The starting design is a 78-residue minibinder that lays a four-stranded sheet against an SHSP domain-containing protein from Hadarchaeum.

Target sequence: MVKLPMVAPEICAHYHSGQRYEIHVKLPMVKKENIELSFSKKGFCIKAPRDDVVFATCYKLELPVDTNRIKTKYYDVEGLLEIIAPLLKPVKTKRIPIE

Starting binder sequence: MRKLTKKEARKILKRIAKQEGLDLDVDEYDVEIPAQQQYPNHTIYHFALTRGNIDEDIFVLLEDGELDLMAIFVEEHN

Backbone model:
Amino acid sequence: MVKLPMVAPEICAHYHSGQRYEIHVKLPMVKKENIELSFSKKGFCIKAPRDDVVFATCYKLELPVDTNRIKTKYYDVEGLLEIIAPLLKPVKTKRIPIE
Amino acid sequence: MRKLTKKEARKILKRIAKQEGLDLDVDEYDVEIPAQQQYPNHTIYHFALTRGNIDEDIFVLLEDGELDLMAIFVEEHN
Repeated sequence: MVKLPMVAPEICAHYHSGQRYEIHVKLPMVKKENIELSFSKKGFCIKAPRDDVVFATCYKLELPVDTNRIKTKYYDVEGLLEIIAPLLKPVKTKRIPIE
Repeated sequence: MRKLTKKEARKILKRIAKQEGLDLDVDEYDVEIPAQQQYPNHTIYHFALTRGNIDEDIFVLLEDGELDLMAIFVEEHN
């Protein structure tokens, strides 16, 4: 029995100034029900089998997120997983006037 | 960066199991040489363990000399 090769998917993560991470994972031709997503205190891991390969990797996040408010959406035509992960402690900012 | 040996991989897995309190008897599994992703300030190890019809994928972060369990994915083939 031949094991399918494991490959790291493309991940783009955007950090919105003290508020949240917006993460996109490219999983072309992966069925939604085959996606396993796990968050830990240091980031997240994904495992997503396809007919020819298994997408698998972890991504380290620098700031802790509120795992109770993580939202996901999978766009199966594009093969794109969107993850919205709000920070556990959002950063407050203050406008400083120029004098 | 050099690849770990199977002996080194088993040692790391036993350390993680103890650290995290996992019910994982590493000696019951065949352990492959782990894949690793090297980044400037951390390494992510992917351990593949097999025992009979059970496959486990264990991901471990190494950062600043510390090991952190990131995920365990378990699959049973029947």

The binder's I44, F59, M70, A71 and F73 cover the target's strands around C45 and C58, while its acidic side chains pair with the target's K42, K47 and K60. All structures and outcomes here come from computation, not measurement. Each round mutates the parent sequence, meaning the best binder so far.

## Round 1: Q37S and D57P

Q: The binder's Q37 hydrogen-bonds to target T57, and its D57 forms a salt bridge with target K47. Are Q37S and D57P likely to hurt the interaction?

A: Yes, badly: the prediction no longer places the binder reliably. Proline lacks the backbone NH that strands use to pair and may disrupt the sheet, though the shorter serine could also contribute.

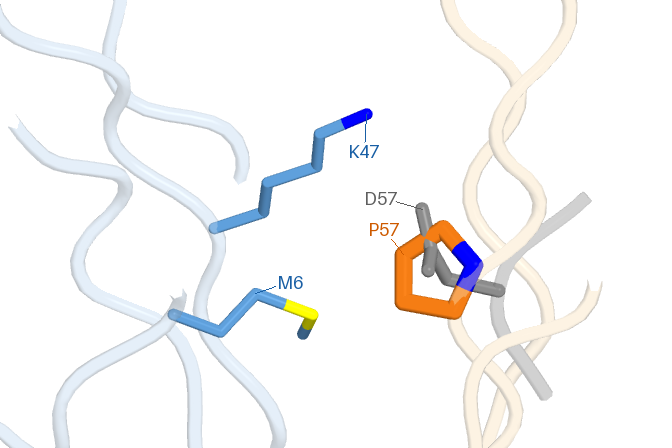
D57P near target M6 and K47, with the old side chain gray, the new one orange and target residues blue. The close-ups each come from a single predicted structure, whose polar contacts are dashed; the text counts only contacts that most of the models share.

## Round 2: L69A

Q: Binder L69, in the fourth strand, only grazes target S40. Is L69A expected to increase affinity?

A: No, a decrease is expected. Alanine makes no lasting contact, and neighboring D68 stops resting against target K42. Leucine may help position this strand.

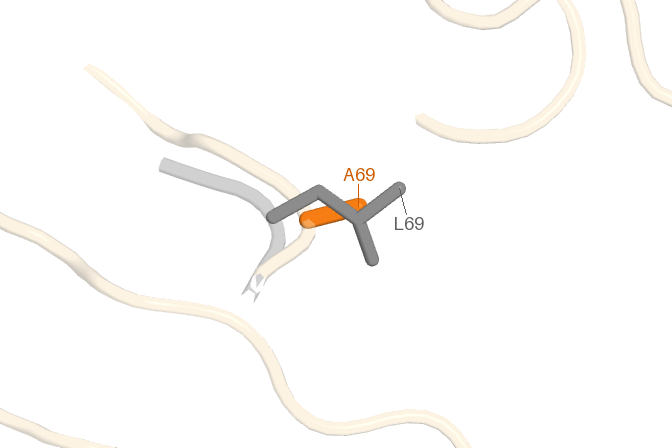
L69A, with no target residue close enough to draw.

## Round 3: D57Y

Q: D57Y replaces the binder's salt-bridge partner for target K47. Is predicted binding enhanced?

A: No, it is essentially unaltered, and the parent sequence stays. Tyrosine lies against target M6 and K47, and binder Q37 gains a hydrogen bond to the target's C58 backbone, but binder H46 loses M6. The gains and losses seem to cancel.

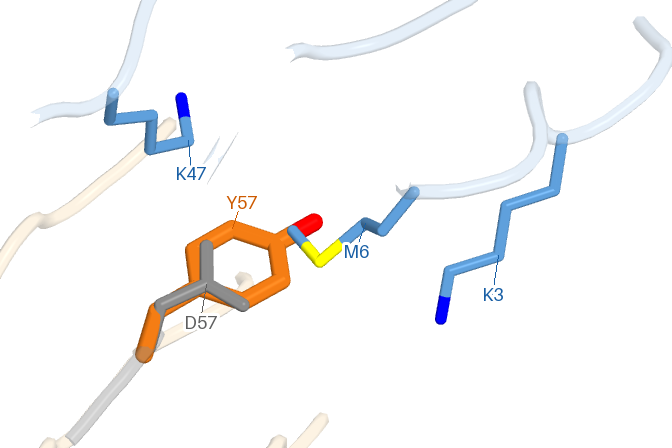
D57Y with target K3, M6 and K47.

## Round 4: E32A and A71I

Q: The binder's loop residue E32 brushes target K3, and its A71 sits against target C45. Would I regret ordering E32A with A71I?

A: Probably, as predicted binding gets worse. A32 has no stable partner, while I71 reaches target C45, I46 and K47. The binder shifts, pulling its F59 off both cysteines and breaking the D57 salt bridge. Isoleucine may be too bulky here, though its effect is not isolated.

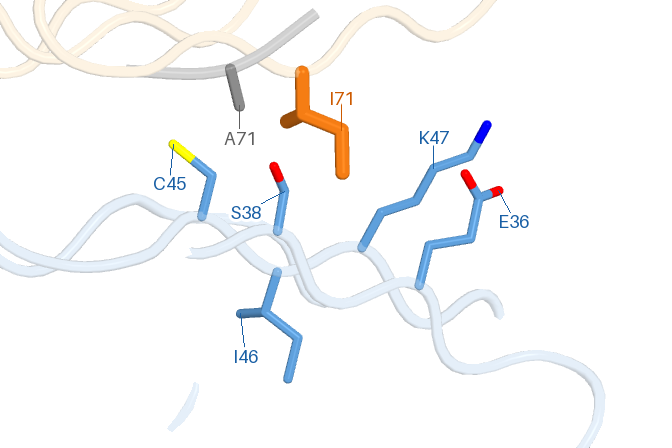
A71I with target E36, S38, C45, I46 and K47.

## Round 5: F59W and D68G

Q: Binder F59 covers target C45, T57 and C58, while binder D68 pairs with target K42. Do F59W and D68G raise predicted binding?

A: They don't; it is flat, and neither is kept. Tryptophan extends to target A56, glycine gives up K42, and binder F73 loses target S38. Either both mutations matter little or they offset each other.

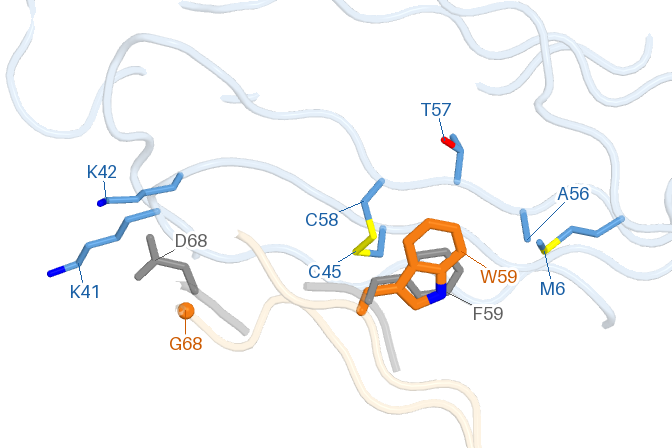
F59W and D68G with target K42, C45, A56, T57 and C58.

## Round 6: E32D and F59L

Q: E32D shortens the binder's acid near target K3, and F59L replaces its ring over target C45, T57 and C58. Is the pair likely to hurt the interaction?

A: No, it probably stays the same, and the parent sequence stands. D32 only skims K3, and L59 loses T57 but retains both cysteines. Covering them apparently does not require a ring.

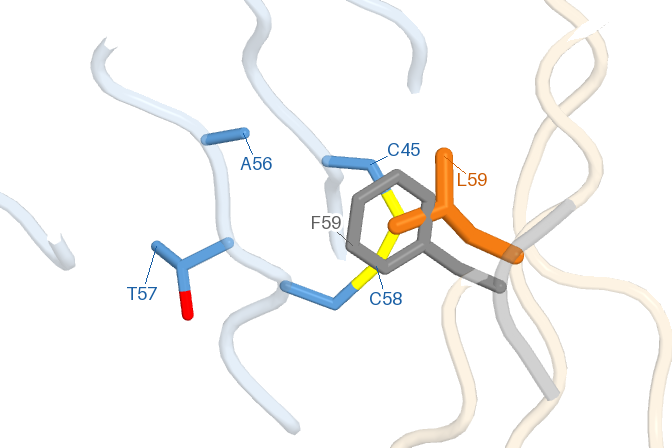
F59L with target C45, A56, T57 and C58.

## Round 7: M70W

Q: Binder M70 rests against target G43, C45 and C58. Is M70W expected to increase affinity?

A: No, a decrease is expected. Tryptophan additionally reaches target K42, F44, Y59 and K60, but binder L61 and D68 lose their packing against K42, and binder E63 against K60. The rigid ring probably crowds neighbors that flexible methionine accommodates.

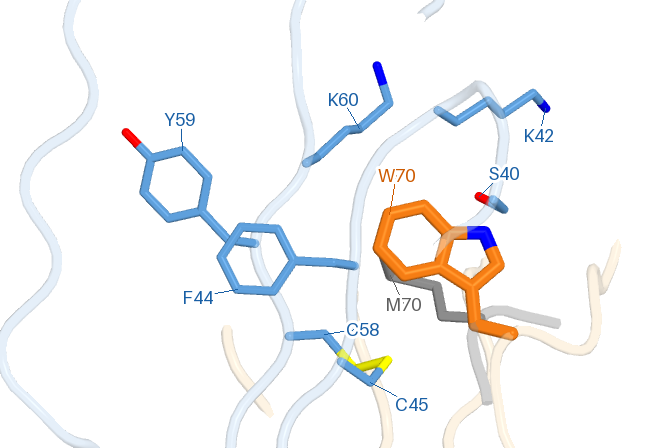
M70W with target K42, F44, C45, C58, Y59 and K60.

## Round 8: Q37W and F73E

Q: Binder Q37 hydrogen-bonds to target T57, and binder F73 spans target E36, S38, C45, I46 and K47. Do Q37W and F73E enhance predicted binding?

A: No, it is greatly diminished, and no dependable arrangement emerges. Glutamate would replace a broad nonpolar surface with a negative charge near target E36, but losing Q37 could also be responsible.

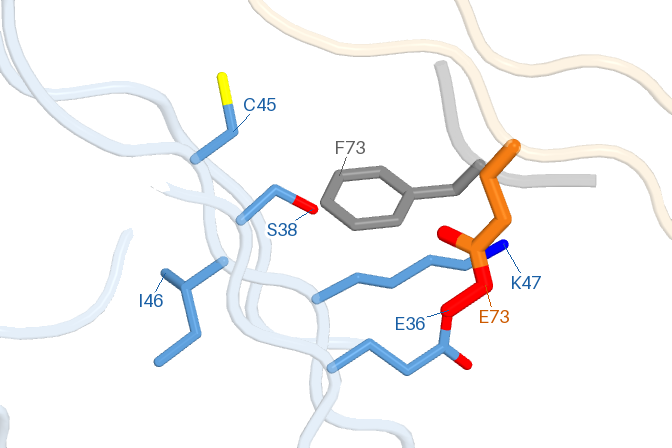
F73E with target E36, S38, C45, I46 and K47.

## Round 9: E32L and H46F

Q: Binder E32 lightly touches target K3, and binder H46, in the second strand, contacts target M6. Would I regret ordering E32L with H46F?

A: No, predicted binding improves, and both enter the parent sequence. L32 remains peripheral, while F46 touches target M6 and T57. A less polar ring plausibly suits methionine, though the pairing leaves the credit uncertain. The gain survives some losses, including binder E75's salt bridge to target K47.

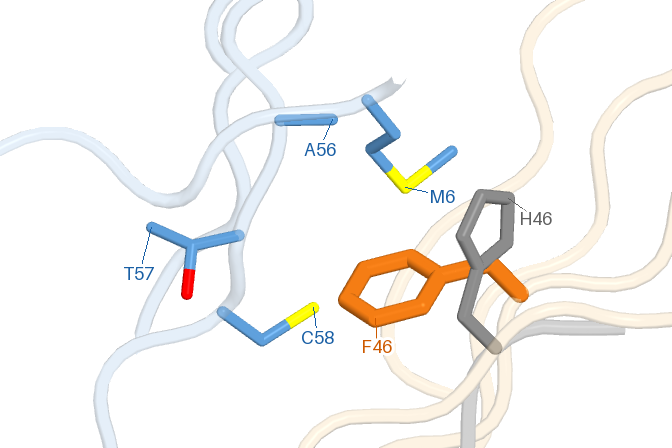
H46F with target M6, A56, T57 and C58.

## Round 10: F46H and L61I

Q: Binder F46 lies against target M6 and T57, and binder L61 against target K42. Do F46H and L61I raise predicted binding?

A: They don't; it falls sharply, leaving the binder's placement uncertain. Since the starting design docks with histidine, the reversal alone seems an incomplete explanation. Isoleucine's branching near the backbone may also fit poorly.

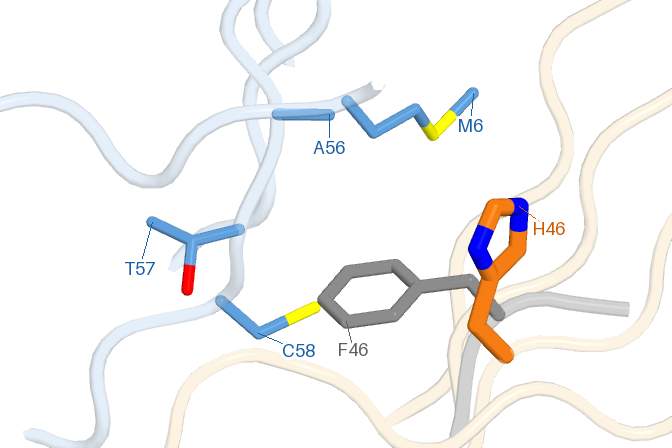
F46H with target M6, A56, T57 and C58.

## Round 11: A71L

Q: The binder's small A71 faces target C45. Is A71L likely to hurt the interaction?

A: Yes, a large loss is predicted. Leucine reaches target S38 as well, but the binder moves: its F59 leaves target C45 and its H42 leaves target K60. Together with A71I, this suggests there is little room here.

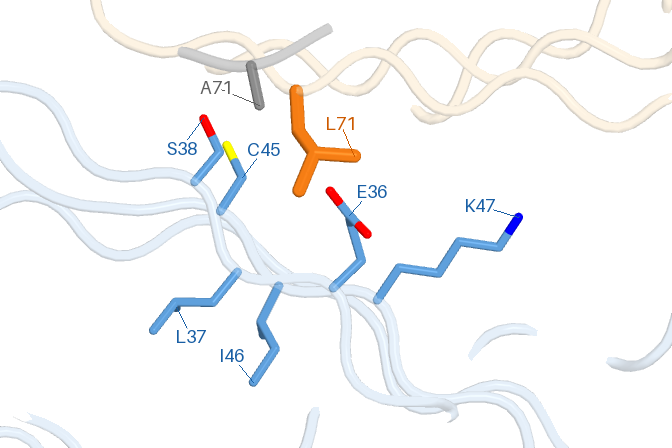
A71L with target E36, S38, C45 and K47.

## Round 12: I44F

Q: Binder I44, in the second strand, touches target C58. Is I44F expected to increase affinity?

A: Yes, an increase is expected, and I44F joins the parent sequence. The ring spans target C58, Y59 and K60, while binder F46, M70 and F73 gain target C58, F44 and I46, respectively. Phenylalanine seems to fill available space and settle the surrounding interface.

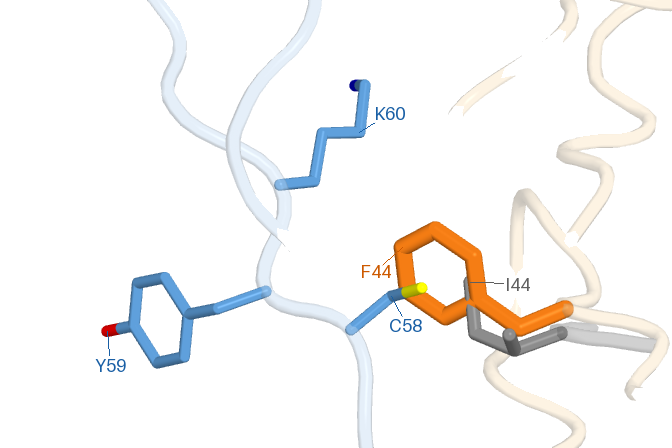
I44F with target C58, Y59 and K60.

## Round 13: D57E and E63K

Q: Binder D57 pairs with target K47, and binder E63 now bridges target K42 and K60. Do D57E and E63K enhance predicted binding?

A: No, it is greatly diminished. E57 preserves its salt bridge, but K63 finds no lasting partner, and the binder slides. Placing a positive charge beside the target's lysines is the likelier cause, although it is not tested alone.

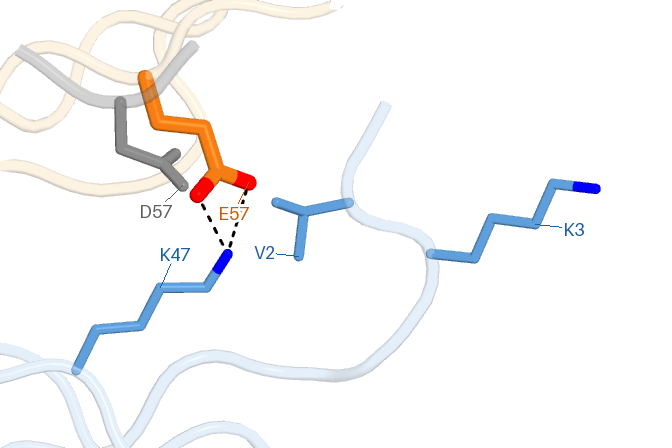
D57E with target V2, K3 and K47.

## Round 14: L32D and F59Y

Q: Binder L32 has no consistent target partner, and binder F59 now touches target C45, A56 and C58. Would I regret ordering L32D with F59Y?

A: No, predicted binding improves, and both enter the parent sequence. D32 forms a salt bridge with target K3, while Y59 keeps the cysteines but loses A56. The charge pair may help, but D32 does not form it in round 6, and tyrosine's share is unknown.

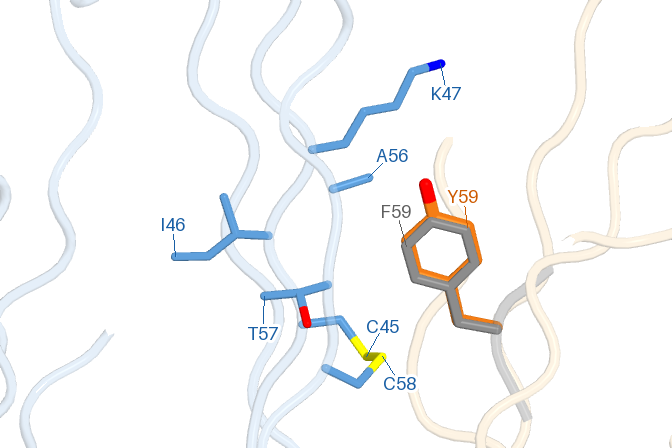
F59Y with target C45, A56, T57 and C58.

## Round 15: F46W and E63D

Q: Binder F46 covers target M6, T57 and C58, and binder E63 pairs with target K42 and K60. Do F46W and E63D raise predicted binding?

A: They don't; it drops steeply. W46 keeps M6 but trades T57 and C58 for target V54, while D63 bridges only to K60. The ring may be too large, the acid too short, or both.

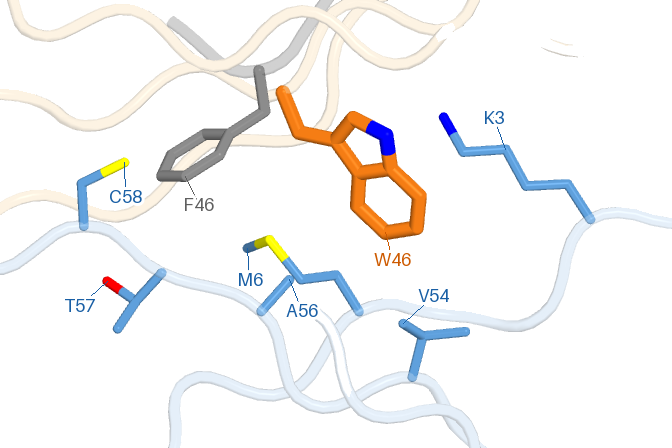
F46W with target M6, V54, T57 and C58.

## Round 16: Y59F and L69M

Q: Binder Y59 rests against target C45 and C58, and binder L69 skims target S40. Are Y59F and L69M likely to hurt the interaction?

A: Yes, severely, according to the prediction. F59 adds target K47 and A56, and M69 contacts target K42 through C45 and K60, but binder F44 loses target Y59 and K60. Methionine may rearrange the fourth strand, since F59 is tolerated earlier, though neither mutation is isolated.

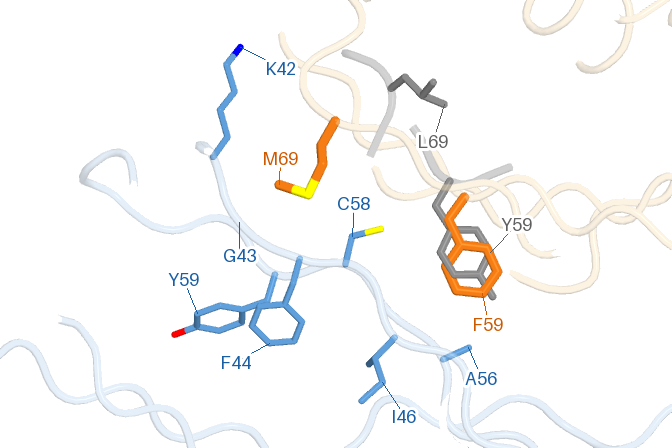
Y59F and L69M with target K42, G43, F44, A56, C58 and Y59.

## What the target wants

The best design comes from round 14 and differs from the start by E32D, I44F, H46F and F59Y. Its interface is confidently modelled, and its predicted binding is far better.

Final binder sequence: MRKLTKKEARKILKRIAKQEGLDLDVDEYDVDIPAQQQYPNHTFYFFALTRGNIDEDIYVLLEDGELDLMAIFVEEHN

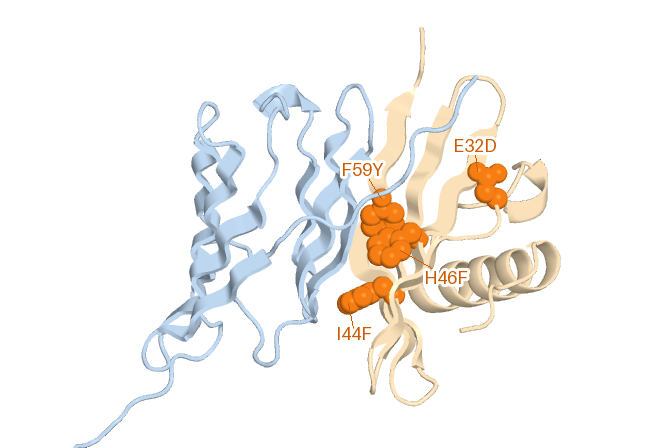
The final complex, with the target pale blue, the binder pale orange and the changed side chains as orange spheres.

The predictions favor a largely nonpolar sheet over the target's C45, C58 and M6. Phenylalanine at binder position 44 has the clearest support, with F46 and Y59 favored in combination with other mutations. Binder F73 covers the target from E36 across to K47, position 70 prefers methionine to tryptophan, and position 71 needs a small side chain such as alanine.

Around this center, the models favor acids facing the target's lysines: binder E63 toward K42 and K60, and possibly D32 toward K3. Binder D57 and D68 also form salt bridges but appear replaceable. Binder Q37, L61 and L69 are best retained, since every variant altering them fares worse.

The predictions argue against extra bulk at binder positions 70 and 71 and, from paired mutations only, against tryptophan at 46, proline at 57, lysine at 63 and glutamate at 73. A larger side chain seems to help only where it leaves its neighbors' contacts intact.